The target is a bacterial lumazine-binding protein: MSIEEKIEQVIDDLIQTATTYDISKLDNIYHDKLKVVMIDIDDNVNIADKETFKNIFKSKKEAGDPPMNTWAKYHKIDVDGTNAHVLLSRKNNLSGVNQILTLSIDLLFEDNRWQVIREVIFLRPDLE

The starting binder is an antibody Fv: VH: DVQLVESGGGLVQPGGSLRLSCTVSGISINAFAYTWVRQAPGKGLEYIGYINYDSNTEYADSVKGRFTISKDTSKNTVYLQMNSLRAEDTAVYYCARIGQFFGIYDLWGQGTLVTVSS VL: DIQMTQSPSTLSASVGDRVTITCQSSQNVLGGNFLSWYQQKPGKAPKLLIYWASNLKSGVPSRFSGSGSGTEFTLTISSLQPDDFATYYCAGLQSLFSLTFGQGTKLEIK

Computed backbone of the complex, before any changes:
């Protein structure tokens, strides 16, 4: 399995974990220094750390929300030593808004595993 | 630019019914959730209920069973149907958009006044 | 259900003053910091200022700031301007899409 295929598998596992609100598994995938930058259609910027971002999924789990959409389209996977970058599109309703996402994800190889250390997420309403 | 405009407010007798409209321009309502918030004269803001992009709704206890939120995507409009109106329902009624960031009401209409009086 | 209590209910201040408005919830707001601040002028709709306790909405002046988590939150205006005299509401996330508003704080010119 190529390193790119391993990185794709990590992101596939993240998608499965997040869309089913498995908070304890998210702790293993997300690096402790995780930053998630979210940018809405009006250029408002929200930056969340690991705990704040996990609390979004916890809130949906506590609300009894059904699993989220798992659709994803990979655009690019780059690997450079212990660093990797993934550019992908997603659809979800994490915030209660039906959205198309473009995600730039940075990964770091640390503690003998790939961990997500940064996400930059561009949020667009999904206007069917 | 996106705008929300409420209409349909007015004077109504206790026990009566009234339907408010929130017409959205500049973006389709299909992707967003919307909420109604009211403000009695001289009082604070009170959440009433929401409608999600998939038409799921939730209501505050004070209006459950009397108020219904719906939408018509072809008219890009959210509705508040108010039945069995009481004097304490007298308020300015705002519609607001639930933002793409979790837990915020990021756009508001100008409000429409409902007066329940005999 | 969460109750949100603001203090003070009314605040008199002069242009240039630093003011702080507090918001206390009866229990942790959903997610610990999903609290927002709104400004309302007479006859106008509320306007979102701050979300997730401390993030400034685009276009809001930097003299506004927010802080807090759990049950205690603050809104600070570092140097009051004439445009800032208004009523301020905090709102904590009660459920995924529902907010509970504080009773409001009226900021008046001294």
């Amino acid at each position: 399995m190529s390193i790119e295929e391993k990185i794709e598998q990590v992101i596939d596992d993240l998608i499965q974990t997040a869309t089913t609100y498995d908070i304890s598994k998210l702790d293993n995938i997300y690096h402790d220094k995780l930053k998630v930058v979210m940018i809405d259609i009006d250029d408002n910027v929200n930056i969340a750390d690991k705990e704040t971002f996990k609390n979004i999924f916890k809130s949906k789990k506590e609300a009894g929300d059904p699993p989220m959409n798992t659709w994803a389209k990979y655009h690019k996977i780059d690997v450079d030593g212990t660093n990797a970058h993934v550019l992908l599109s997603r659809k979800n309703n994490l915030s209660g808004v039906n959205q198309i996402l473009t995600l730039s994800i940075d990964l770091l190889f640390e503690d003998n595993r790939w961990q997500v250390i940064r996400e930059v997420i561009f949020l667009r309403p999904d206007l069917e | 630019d996106v705008q929300l405009v409420e209409s349909g407010g007015g004077l109504v007798q206790p026990g009566g019914s009234l339907r408010l409209s929130c017409t959205v321009s500049g973006i389709s309502i299909n992707a967003f959730a919307y909420t109604w918030v009211r403000q009695a004269p001289g009082k604070g803001l009170e959440y009433i209920g929401y409608i999600n992009y998939d038409s799921n709704t939730e209501y505050a206890d004070s209006v459950k069973g009397r108020f219904t939120i719906s939408k018509d995507t072809s008219k890009n409009t959210v509705y508040l149907q108010m039945n069995s109106l009481r004097a304490e329902d007298t308020a300015v009624y705002y519609c607001a958009r639930i933002g793409q960031f979790f837990g915020i009401y990021d756009l508001w209409g100008q409000g429409t006044l409902v007066t329940v009086s005999s | 259900d969460i109750q949100m209590t603001q203090s003070p209910s009314t605040l008199s201040a002069s242009v240039g003053d630093r003011v702080t408005i507090t918001c206390q919830s009866s229990q942790n707001v959903l997610g610990g910091n999903f609290l927002s601040w709104y400004q309302q002028k007479p006859g106008k709709a509320p306007k979102l200022l701050i979300y997730w306790a401390s993030n400034l909405k685009s276009g809001v002046p930097s003299r506004f700031s927010g802080s807090g988590s759990g049950t205690e939150f603050t809104l600070t205006i570092s140097s009051l301007q004439p445009d800032d005299f208004a009523t301020y509401y905090c709102a904590g996330l009660q459920s995924l899409f529902s907010l509970t508003f504080g009773q409001g704080t009226k900021l008046e010119i001294k």

HC and LC mark the binder's heavy and light chains, each numbered sequentially rather than by an antibody scheme. All structures and binding outcomes here are computed predictions, with no affinity measurements behind them.

The site spans strands, a helix and nearby loops. At the start, HC F101 and F102 in CDR-H3 rest on hydrophobic target residues, including M38, I56 and L123. Beside these lies an acidic edge, target D40 and D42, where HC R97 forms a salt bridge. LC CDR-L1 faces the helix around target N55 and S59.

## Step 1: LC 34 and 55

LC F34→Y with LC N55→E is predicted to impair binding severely. Originally, LC F34 lies against target N55 and I56, and LC N55 hydrogen-bonds to target N46. The variant has no reliable pose, so neither the added hydroxyl nor the negative charge can be singled out.

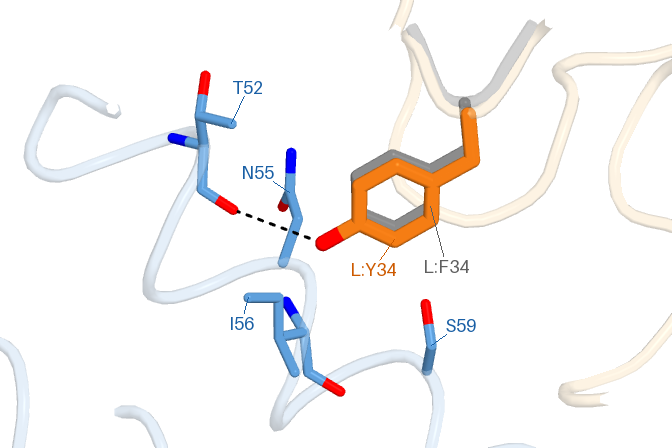
LC F34→Y beside target N55 and I56, with the old side chain gray, the new one orange and target residues blue. Each close-up shows one of several predicted models, with close polar atoms joined by dashes; the text counts only contacts that most of the models share.

## Step 2: HC 53 and LC 31

Pairing HC Y53→S with LC G31→F is predicted to impair binding greatly. HC Y53 starts against target N98, while the LC G31 backbone hydrogen-bonds to target N55. A phenyl ring might crowd the helix, but the variant cannot be placed confidently enough to tell.

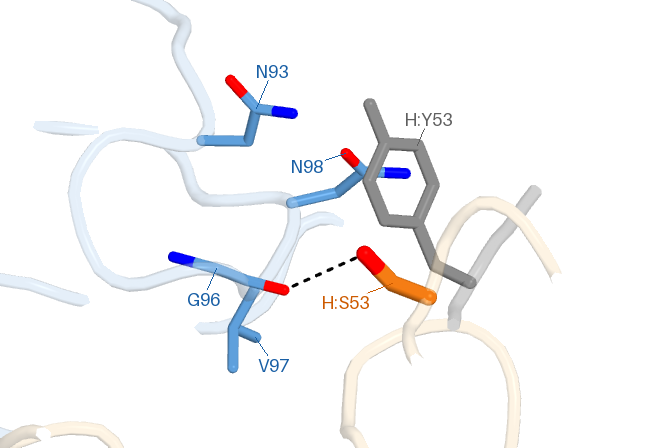
HC Y53→S near target G96, V97 and N98.

## Step 3: HC 32

On its own, HC F32→S is predicted to impair binding. The ring rests on target P125, whereas serine finds no lasting contact, and HC Q100 loses its hydrogen bond to the target I41 backbone. Serine may be too small to fill this space.

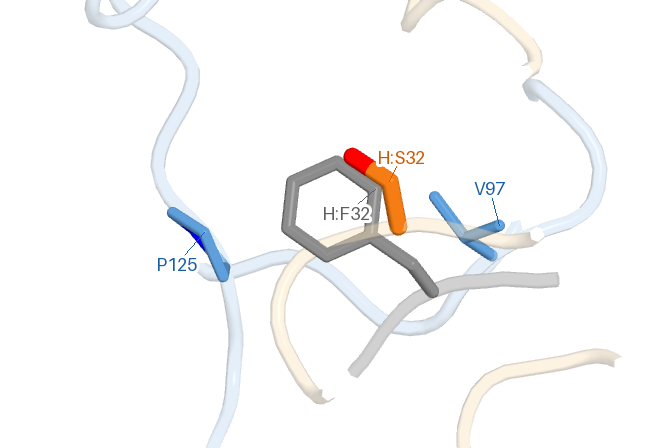
HC F32→S near target V97 and P125.

## Step 4: HC 53 and LC 31

HC Y53→L and LC G31→S leave predicted binding about the same. Leucine meets target V97 and P125 instead of N98. Serine keeps the backbone bond to target N55 and adds hydrogen bonds to target N55 and S59. Losses elsewhere, including LC W52 against target I56, may offset the gains. The starting sequence remains the best design so far.

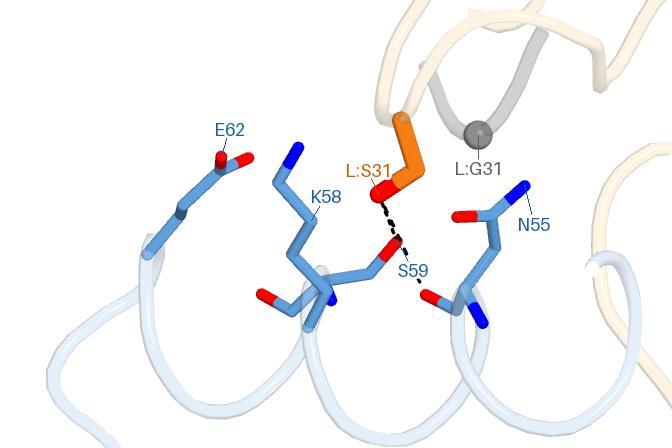
LC G31→S beside target N55 and S59.

## Step 5: HC 52 and 53

Together, HC N52→I and HC Y53→S are predicted to improve binding. Isoleucine settles against target G96, which asparagine only grazes, and LC F97 gains contact with target S95. Serine gives up the contact with target N98. Glycine leaves its backbone accessible, which plausibly suits a nonpolar neighbour, though the credit cannot be divided. Since HC S53 is tolerated here, suspicion for step 2 shifts toward LC F31. Both changes carry forward into the best design so far.

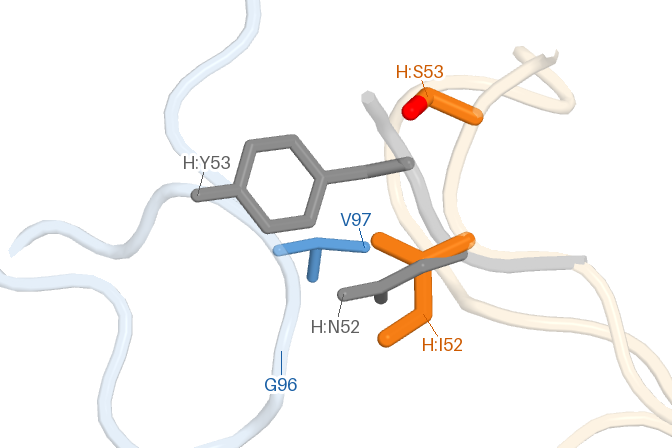
HC N52→I and Y53→S near target G96 and V97, with the old binder laid onto the new pose.

## Step 6: HC 31 and 100

HC A31→R plus HC Q100→Y is predicted to impair binding. Arginine trades alanine's contact with target P125 for hydrogen bonds to target Q99 and the R124 backbone. Tyrosine still touches target D40 and L123 but lacks glutamine's hydrogen bonds, and HC F101 leaves target L123. The larger ring may compete with its neighbour for room.

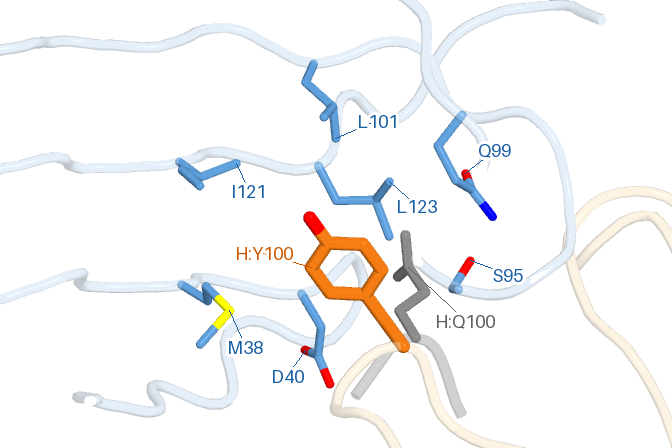
HC Q100→Y among target D40, S95, L101 and L123.

## Step 7: LC 34 and 97

Predicted binding is essentially unchanged by LC F34→L with LC F97→L. The rings contact target I56 and target S95 and G96, respectively, while the leucines only brush the surface. Either these contacts contribute little, or a new one between HC I52 and target V97 compensates. Neither change is kept.

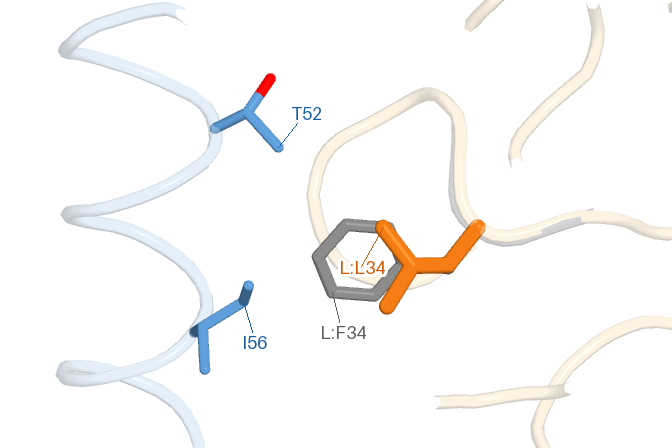
LC F34→L near target T52 and I56.

## Step 8: HC 100 and LC 96

Combining HC Q100→M with LC L96→N is predicted to impair binding sharply. Methionine retains only the contact with target D40, and asparagine abandons leucine's place against target S59 and K60. HC F101 and F102 also come away from target L123 and I56, respectively. Lost hydrophobic packing probably outweighs a new salt bridge between HC R97 and target D40.

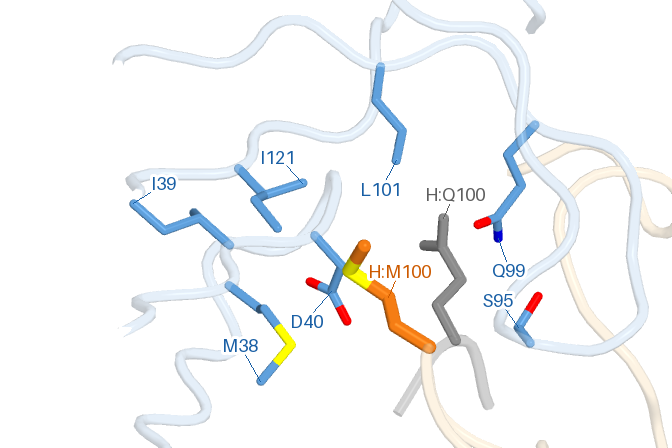
HC Q100→M near target M38, D40 and Q99.

## Step 9: LC 30

The single change LC L30→Y is predicted to impair binding. Both residues lie against target S59, and tyrosine adds a hydrogen bond to its backbone, so the contacts do not explain the result.

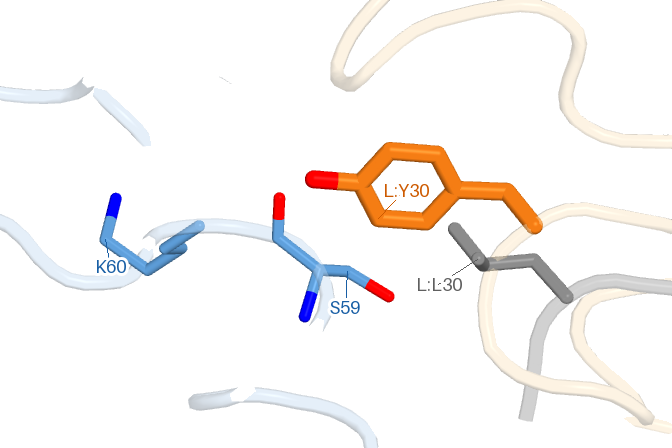
LC L30→Y beside target S59 and K60.

## Step 10: HC 32

With HC F32→Y, predicted binding holds level. The ring moves from target P125 to I41, and tyrosine hydrogen-bonds to target D42, while HC Q100 loses its bond to target Q99. Alongside step 3, this suggests that aromatic bulk matters more than the particular partner. HC F32 stays.

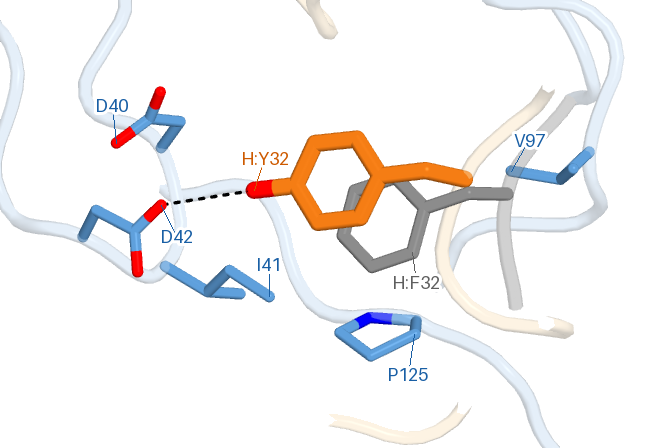
HC F32→Y among target I41, D42 and P125.

## Step 11: HC 30 and 97

HC N30→Y together with HC R97→Y is predicted to impair binding severely. HC N30 only skims target V97, whereas HC R97 pairs with target D42. Removing a positive charge from the acidic edge is a plausible cause, but the changes are not separated and no dependable pose emerges.

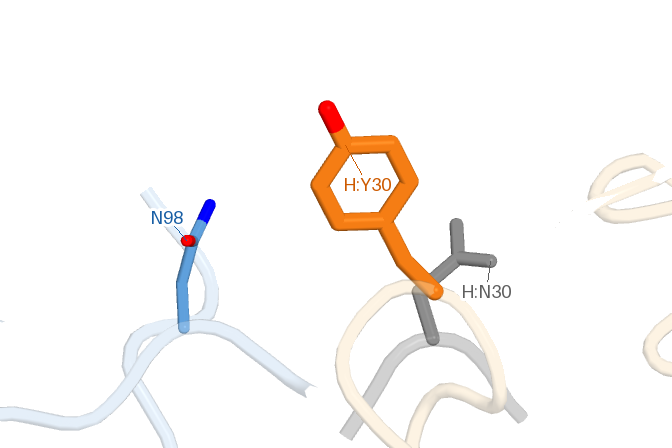
HC N30→Y near target N98, with the variant laid onto the earlier design's pose.

## Step 12: HC 100

HC Q100→S alone is predicted to improve binding. Glutamine touches target D40, I41 and L123, and hydrogen-bonds to target Q99 and the I41 and L123 backbones. Serine replaces all this with a hydrogen bond to target D40, while the LC G31 backbone gains one to target E62. A small donor may suit the carboxylate and let the loop settle more easily, consistent with the bulkier residues in steps 6 and 8. HC S100 joins I52 and S53 in the best design so far.

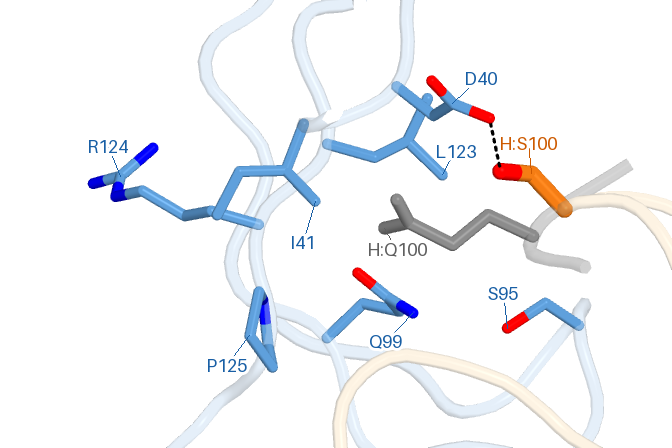
HC Q100→S among target D40, I41, Q99 and L123.

## Step 13: HC 52 and LC 55

The pair HC I52→D and LC N55→R is predicted to impair binding greatly. Aspartate hardly reaches target G96, where isoleucine fits closely. Arginine turns a glancing contact with target I47 into a hydrogen bond to its backbone. Meanwhile, HC V2 and R97 lose their packing against target D42, as does HC F32 against target D40. Either change could be responsible.

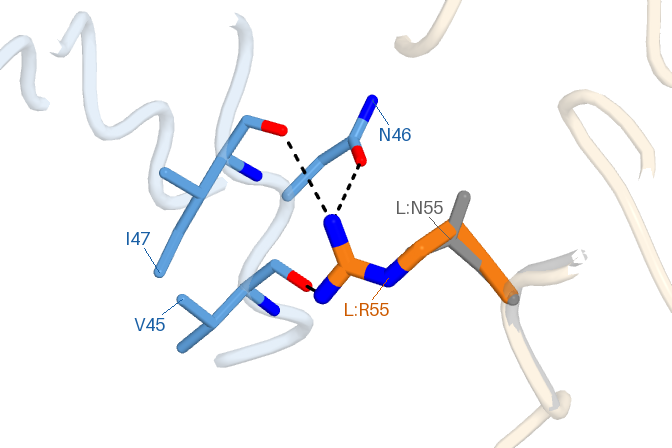
LC N55→R near target V45, N46 and I47, with the old binder laid onto the new pose.

## Step 14: LC 55

By itself, LC N55→R is also predicted to impair binding greatly. The same bond to the target I47 backbone appears, and the same HC contacts with target D40 and D42 vanish. Arginine is therefore enough to do the damage, perhaps because its length shifts the Fv at the acidic edge. The separate effect of HC D52 remains unknown.

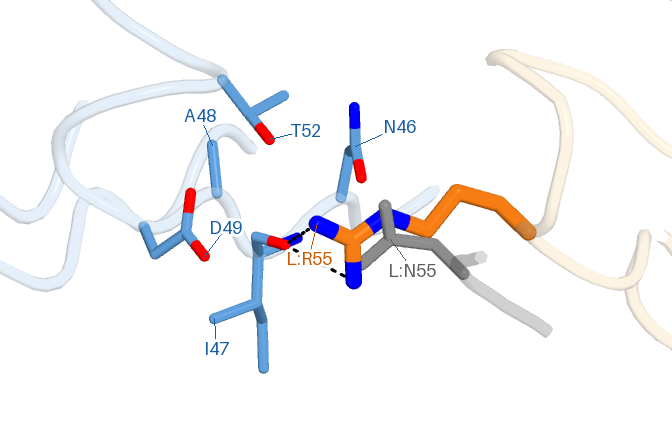
LC N55→R beside target N46, I47 and A48.

## Step 15: LC 30

LC L30→Y, now alongside HC S100, is predicted to impair binding severely. Tyrosine touches target S59 as leucine does, without the hydrogen bond of step 9. LC G31 loses its bond to target E62, and HC F101 leaves target L94. The ring may fit poorly beside the helix in both backgrounds, with the lost bond adding to the cost here.

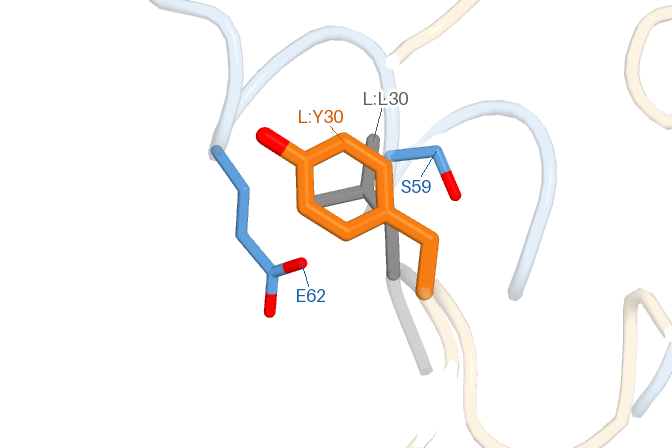
LC L30→Y near target S59 and E62.

## What the target wants

The best design overall comes from step 12: VH: DVQLVESGGGLVQPGGSLRLSCTVSGISINAFAYTWVRQAPGKGLEYIGYIISDSNTEYADSVKGRFTISKDTSKNTVYLQMNSLRAEDTAVYYCARIGSFFGIYDLWGQGTLVTVSS VL: DIQMTQSPSTLSASVGDRVTITCQSSQNVLGGNFLSWYQQKPGKAPKLLIYWASNLKSGVPSRFSGSGSGTEFTLTISSLQPDDFATYYCAGLQSLFSLTFGQGTKLEIK

It carries HC N52→I, Y53→S and Q100→S, a combination that is predicted to improve binding greatly over the start. Its interface is modelled with confidence.

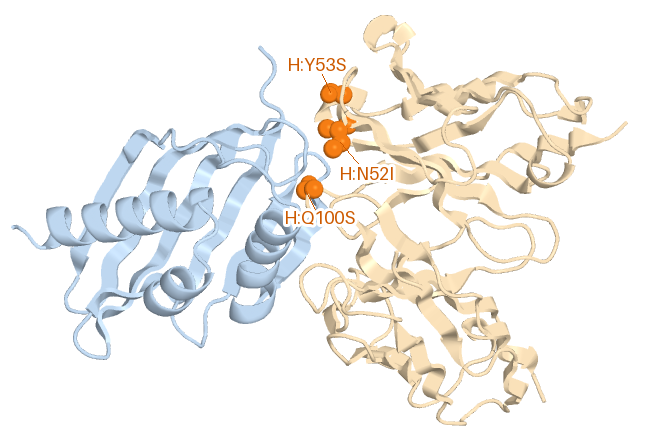
The final complex, with the target pale blue, the binder pale orange and side chains that differ from the start as orange spheres.

The predictions favor an aromatic centre, with HC F101 against target M38, I56, L94 and L123, HC F102 on the helix, and LC W52 across target M38, N46 and T52. These positions are never varied, so their importance is inferred from contacts.

At the acidic edge, the favored residues are a small hydrogen-bond donor at HC 100 for target D40, an aromatic ring at HC 32, and probably arginine at HC 97 for target D42. Near target G96, nonpolar HC I52 and small HC S53 are favored as a pair. Along the helix, leucine suits LC 30 and possibly LC 96, while LC 34 and 97 tolerate leucine in place of phenylalanine.

The predictions argue against serine at HC 32, tyrosine at LC 30 and arginine at LC 55. On the weaker evidence of paired changes, they also discourage bulky residues at HC 100 and LC 31. An added hydrogen bond is no guarantee of better predicted binding, particularly when packing is lost elsewhere.